Engineer: The target is protease synthase and sporulation negative regulatory protein PAI 1, from Actinomycetes: MAAQTFPLACPPSVALEHIASFVDANLSTTRFAEYLADPRRAILGARDQGRIIGYAMLVRGIDRDDSAELSKLYVLAEFHGMGVASALMGAALATAAEWSVHRVWLGVNQKNVRAQRFYFKNGFTVSGTRMFQLGDHQEHDYVMTRAVTGRSAPTGVTWPAGTSSGSHQPASPR

The starting design is a 76-residue minibinder: MRDLTKEEAEKFVKENNFELEIDSDGDIIGSQELPDGSEAELAFFKNPDGTFRAPPNMEYMIPKETYDKLMELLNQ

What is the site like?

Analyst: The target presents helical residues Val113, Arg114, Gln116, Arg117, Phe120 and Lys121, strand residues Thr125, Val126 and Tyr142, and loop residue Gly81. All structures and effects here come from computation, not experiment.

Engineer: True or false: Ile29Val/Pro56Lys would boost the binder's affinity.

Analyst: Ile29 is in the binder's second strand and Pro56 in a loop, their contacts unknown because the starting design has no reliable placement. True, predicted affinity goes up. Val29 rests against target Arg117, while Lys56 grazes target Phe120 and Thr125. A smaller strand residue or a freer loop may help. This design becomes the incumbent, the base for further substitutions.

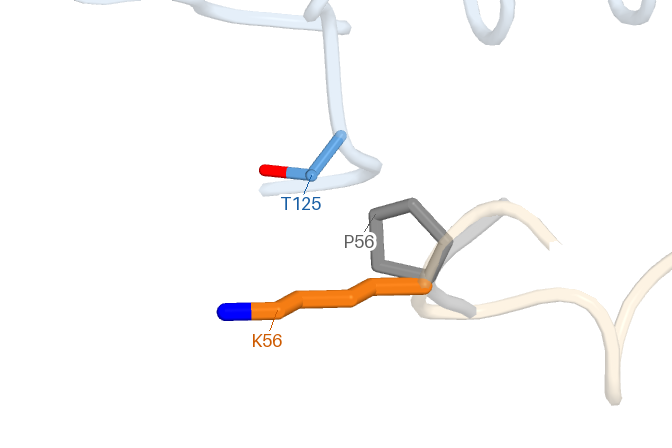
Pro56Lys is shown near target Thr125, with the old side chain gray, the new one orange and the target blue. In every panel, a dashed line is a polar contact in that particular model; the text counts only contacts that most of the models share.

Engineer: Explain what Ser24Asp/Tyr60Glu/Met61Asp does to binding.

Analyst: In the binder's loops, Ser24 brushes target Gly81 and Ser164, Tyr60 lies against target Val126 and Tyr142, and Met61 against target Phe120. Predicted binding is severely impaired. No dependable pose remains, plausibly because carboxylates suit those hydrophobic partners poorly.

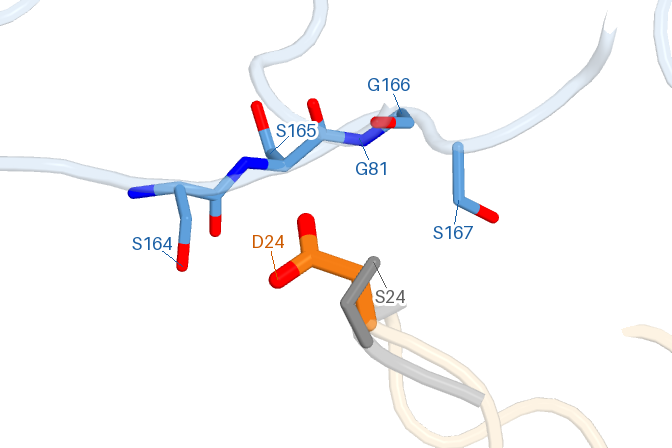
Ser24Asp is shown with target Gly81 and Ser164 through Ser167.

Engineer: Weaker or stronger: the binder with Pro55Val/Asn57Trp?

Analyst: Loop residue Pro55 meets target Phe120, and nearby Asn57 hydrogen-bonds to the backbone of target Val126. Weaker, in the prediction, with placement uncertain. Valine may loosen the loop, and tryptophan may be too bulky to keep that bond.

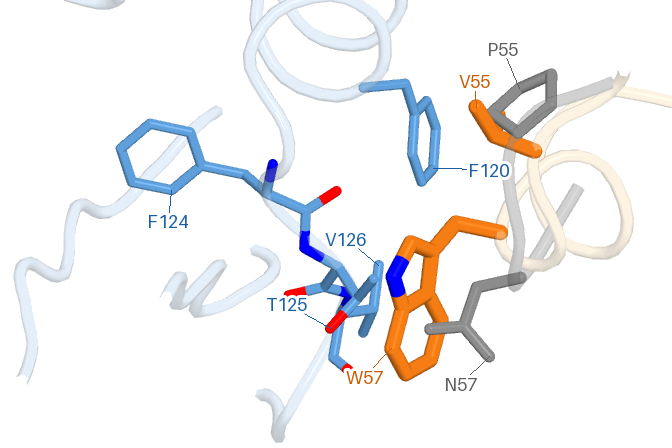
Pro55Val/Asn57Trp is shown with target Phe120, Phe124, Thr125 and Val126.

Engineer: Suppose Asp27Tyr/Glu41Phe/Tyr60Val were introduced. What would happen?

Analyst: Asp27, in the second strand, forms a salt bridge with target Lys121. Glu41, in the third, touches target Val113 and pairs with Arg117. Tyr60 covers target Val126 and Tyr142. Binding would probably weaken greatly. No clear pose emerges, perhaps because both basic residues lose a polar partner.

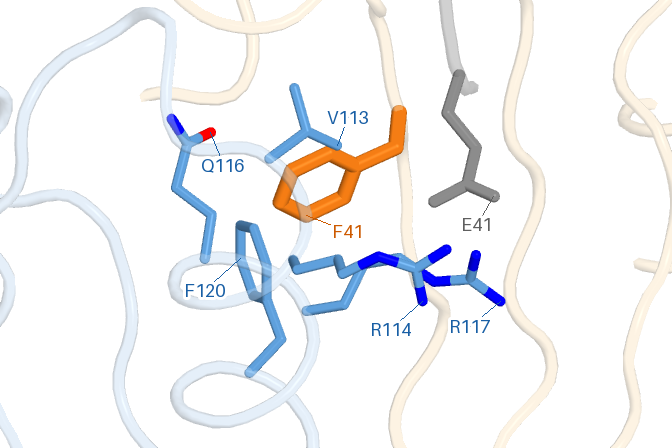
Glu41Phe is shown with target Val113, Arg117 and their neighbors.

Engineer: True or false: Asp27Glu/Pro55Asp would raise affinity.

Analyst: Asp27 pairs with target Lys121, and Pro55 sits against target Phe120. False; predicted affinity falls sharply, and the pose is unresolved. Glutamate keeps the charge, so its extra length may matter, or aspartate may be unwelcome beside the aromatic ring.

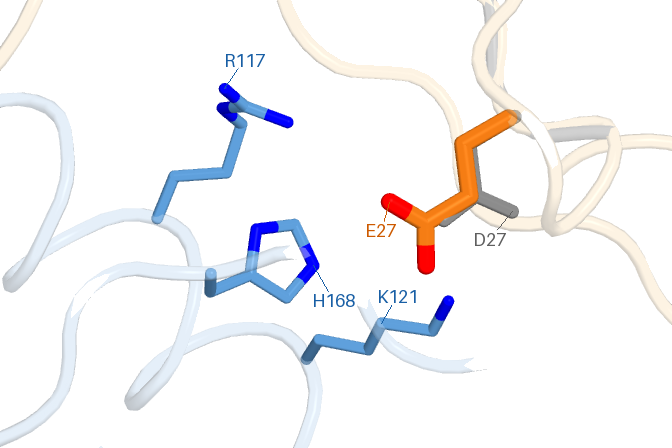
Asp27Glu is shown with target Arg117, Lys121 and His168.

Engineer: What does Asp27Phe/Glu39Ala do to binding?

Analyst: Asp27 has its bridge to target Lys121, while third-strand Glu39 only skims target Val113. Modelled binding suffers badly, leaving no trustworthy placement. Losing the salt bridge seems the likelier cause, though the substitutions aren't separated.

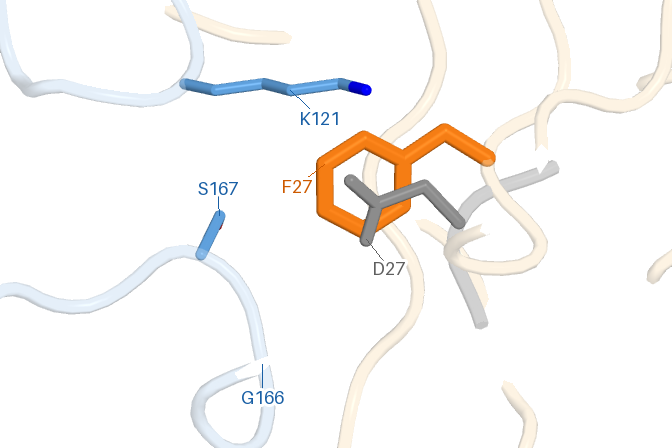
Asp27Phe is shown with target Lys121, Gly166 and Ser167.

Engineer: Weaker or stronger with Asp23Gln/Arg53Val/Tyr60Arg?

Analyst: First-strand Asp23 has no consistent partner, fourth-strand Arg53 hydrogen-bonds to the backbone of target Lys121, and Tyr60 contacts target Val126 and Tyr142. Much weaker, as computed, with no settled pose. Valine cannot make that side-chain bond, and arginine may be a poor stand-in for the ring.

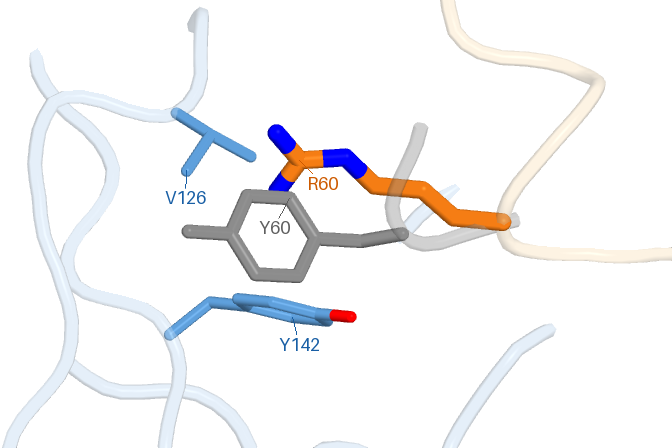
Tyr60Arg is shown with target Val126 and Tyr142.

Engineer: Suppose the binder carried Asp23Leu/Asp25Gln. What then?

Analyst: Asp23 makes no lasting contact, but loop residue Asp25 forms another salt bridge with target Lys121. Binding is expected to weaken greatly, and placement becomes unreliable. Removing two negative charges probably makes the binder a poorer match for this basic helix.

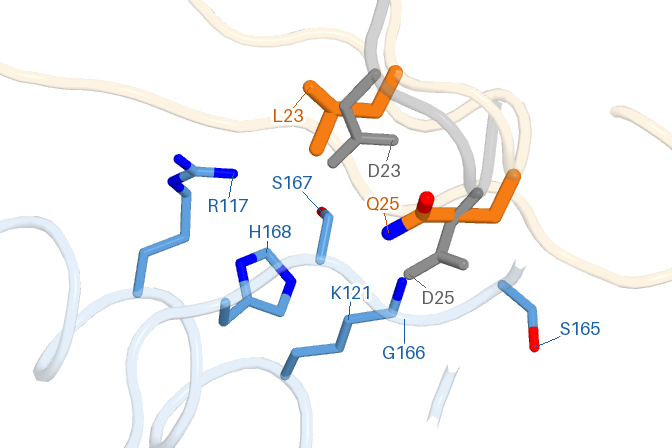
Asp23Leu/Asp25Gln is shown with target Arg117, Lys121 and Ser165 through His168.

Engineer: True or false: Phe45Ile/Pro55Ile would boost affinity.

Analyst: Third-strand Phe45 nestles against target Arg117, Phe120 and Lys121, and Pro55 also meets that Phe120. False; predicted affinity goes down. The pose is uncertain, but branched isoleucine may reproduce neither phenylalanine's flat face nor proline's backbone constraint.

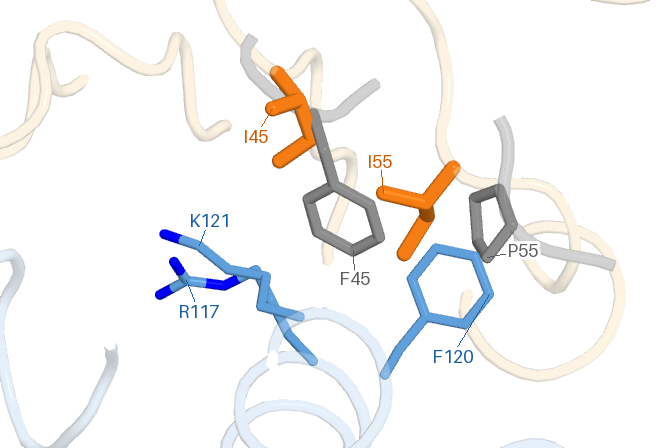
Phe45Ile/Pro55Ile is shown with target Arg117, Phe120 and Lys121.

Engineer: Explain the effect of Asp23Glu/Asp27Glu/Asn57Tyr.

Analyst: Asp23 lacks a regular partner, Asp27 pairs with target Lys121, and Asn57 bonds to the backbone of target Val126. Predicted binding is heavily impaired, with no credible pose. Charge is unchanged, which suggests a problem of reach or bulk.

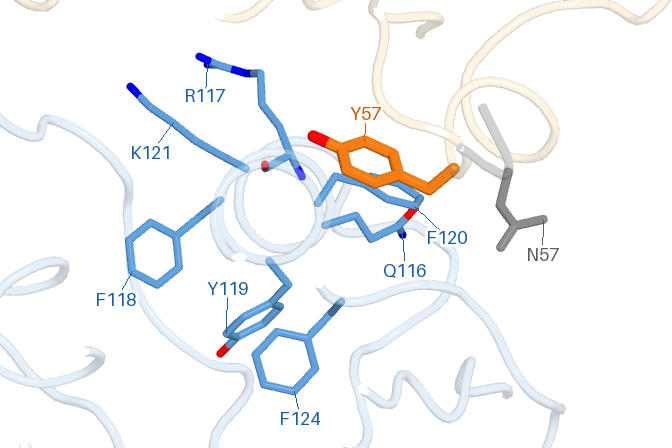
Asn57Tyr is shown with target Gln116 through Lys121 and Phe124.

Engineer: Weaker or stronger: Phe45Gln/Pro55Phe/Tyr60Ile?

Analyst: Phe45 and Pro55 share target Phe120, and Tyr60 leans on target Val126 and Tyr142. Far weaker, by prediction, and the binder has no definite placement. Reshaping so much hydrophobic surface probably spoils the fit, despite the new ring at position 55.

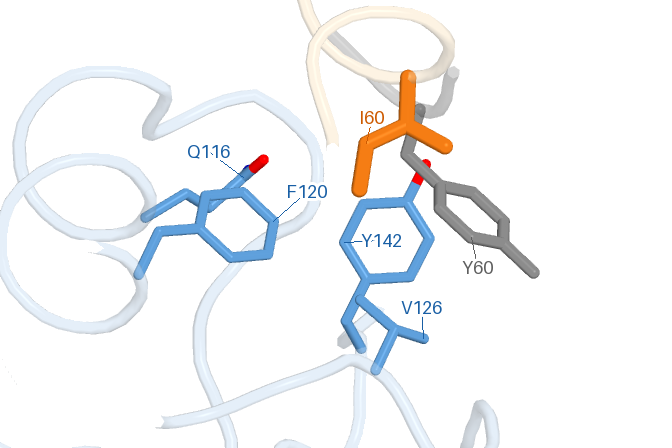
Tyr60Ile is shown with target Gln116, Phe120, Val126 and Tyr142.

Engineer: Suppose Asp25Asn/Met61Phe were introduced. How would binding respond?

Analyst: Asp25 bridges to target Lys121, and Met61 touches target Phe120. Predicted binding would drop steeply, with no reliable pose. Asparagine keeps the shape but loses the charge, and phenylalanine is stiffer than methionine; either could be responsible.

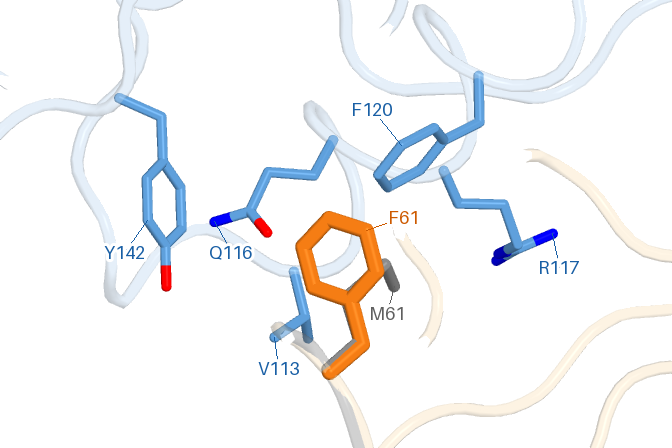
Met61Phe is shown with target Val113, Gln116, Arg117, Phe120 and Tyr142.

Engineer: True or false: Asp23Tyr/Glu39Ala/Phe45Val would increase affinity.

Analyst: Asp23 has no stable contact, Glu39 grazes target Val113, and Phe45 spans target Arg117, Phe120 and Lys121. False; computed affinity falls a long way, and the pose is undetermined. Valine may be too small to fill the ring's space.

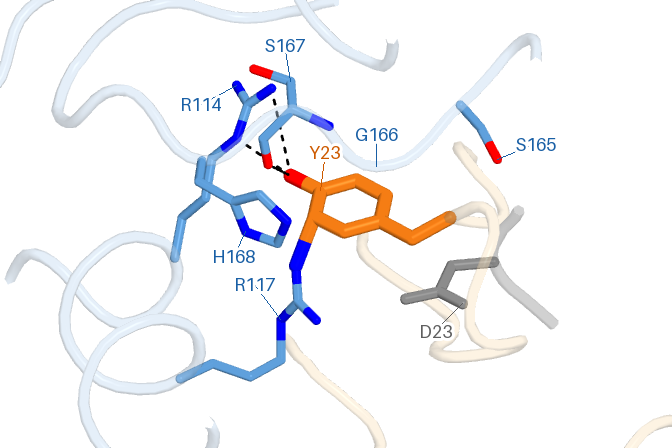
Asp23Tyr is shown with target Arg114, Arg117 and Ser165 through His168.

Engineer: Explain what Glu41Gln/Asn57Gln/Met58Pro does.

Analyst: Glu41 lies against target Val113 and Arg117, forming a salt bridge with the latter. Asn57 bonds to the backbone of target Val126, and loop residue Met58 has no persistent contact. Predicted binding is greatly enhanced, making this design the incumbent.

Gln41 keeps the packing and trades the salt bridge for a hydrogen bond to target Arg117. Gln57 keeps the backbone bond and adds packing against target Phe120, Thr125 and Val126, plausibly through its extra methylene. Pro58 has no steady partner but may stiffen the loop. No single substitution can be given the credit.

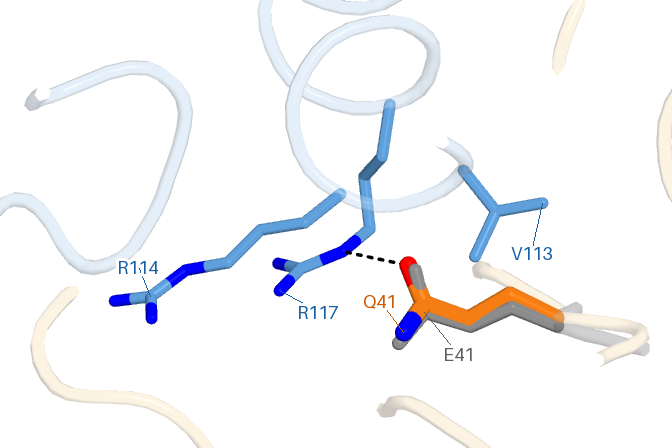
Glu41Gln is shown with target Val113, Arg114 and Arg117.

Engineer: Weaker or stronger: this incumbent with Glu39Lys/Phe45Tyr?

Analyst: Glu39 now rests against target Val113, and Phe45 against target Arg117, Phe120 and Lys121. Much weaker, in the prediction. Lys39 hardly reaches Val113, while Tyr45 keeps the ring's contacts and adds a hydrogen bond to the backbone of Arg117. Those contacts don't explain so large a loss. The basic helix may repel lysine, or burying the hydroxyl may be costly.

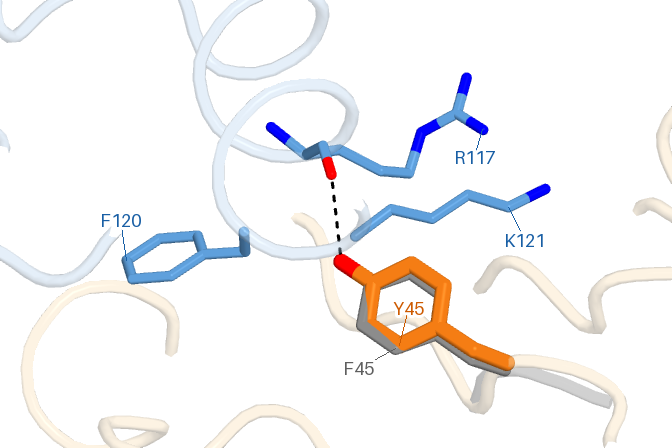
Phe45Tyr is shown with target Arg117, Phe120 and Lys121.

Engineer: Suppose Ser38Tyr/Pro55Tyr/Tyr60Ile were introduced. What would happen?

Analyst: Third-strand Ser38 has no regular partner, Pro55 meets target Phe120, and Tyr60 covers target Val126 and Tyr142. Binding would probably weaken greatly. The modelled pose shifts: Tyr38 reaches target Gln110 and Lys111, and binder Asp36 gains a backbone hydrogen bond to that lysine. Tyr55 still meets Phe120, but Ile60 retains only Tyr142. The added contacts apparently cannot offset disturbing the original fit.

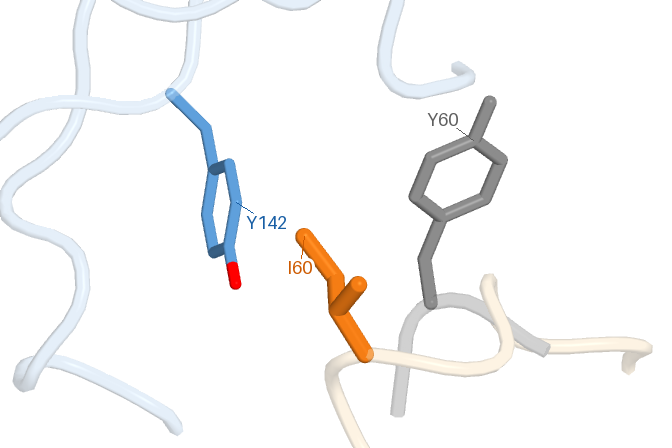
Tyr60Ile is shown with target Tyr142.

Engineer: Which design is best overall?

Analyst: The incumbent carrying Ile29Val/Glu41Gln/Pro56Lys/Asn57Gln/Met58Pro has a confidently modelled interface and is predicted to bind far better than the start. Its sequence is: MRDLTKEEAEKFVKENNFELEIDSDGDIVGSQELPDGSEAQLAFFKNPDGTFRAPKQPEYMIPKETYDKLMELLNQ

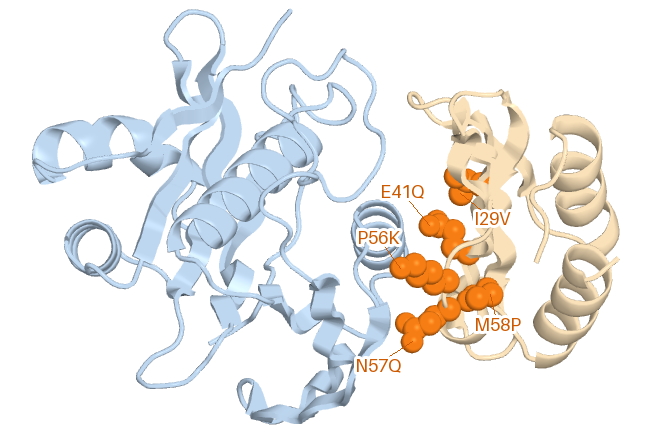
The final complex shows the target in pale blue and the binder in pale orange, with side chains that differ from the start as orange spheres.

Engineer: What does this target want from a binder?

Analyst: The predictions favor short acids facing the basic helix: Asp25 and Asp27 for target Lys121, and Asp23, which in the final design pairs with target Arg117. That arginine also takes a hydrogen bond from binder Gln41 and packing from the small Val29 and Ala43.

Around target Phe120, they favor the binder's hydrophobic Phe45, Pro55 and Met61. Along the target's strands, they favor an amide, Gln57, reaching the Val126 backbone, and an aromatic, Tyr60, spanning Val126 and Tyr142.

They disfavor designs that neutralize or lengthen those aspartates, put aromatics at binder position 41 or 57, or replace Phe45, Pro55, Tyr60 or Met61, even with other hydrophobic residues. Because the substitutions all come in groups, each preference remains an inference.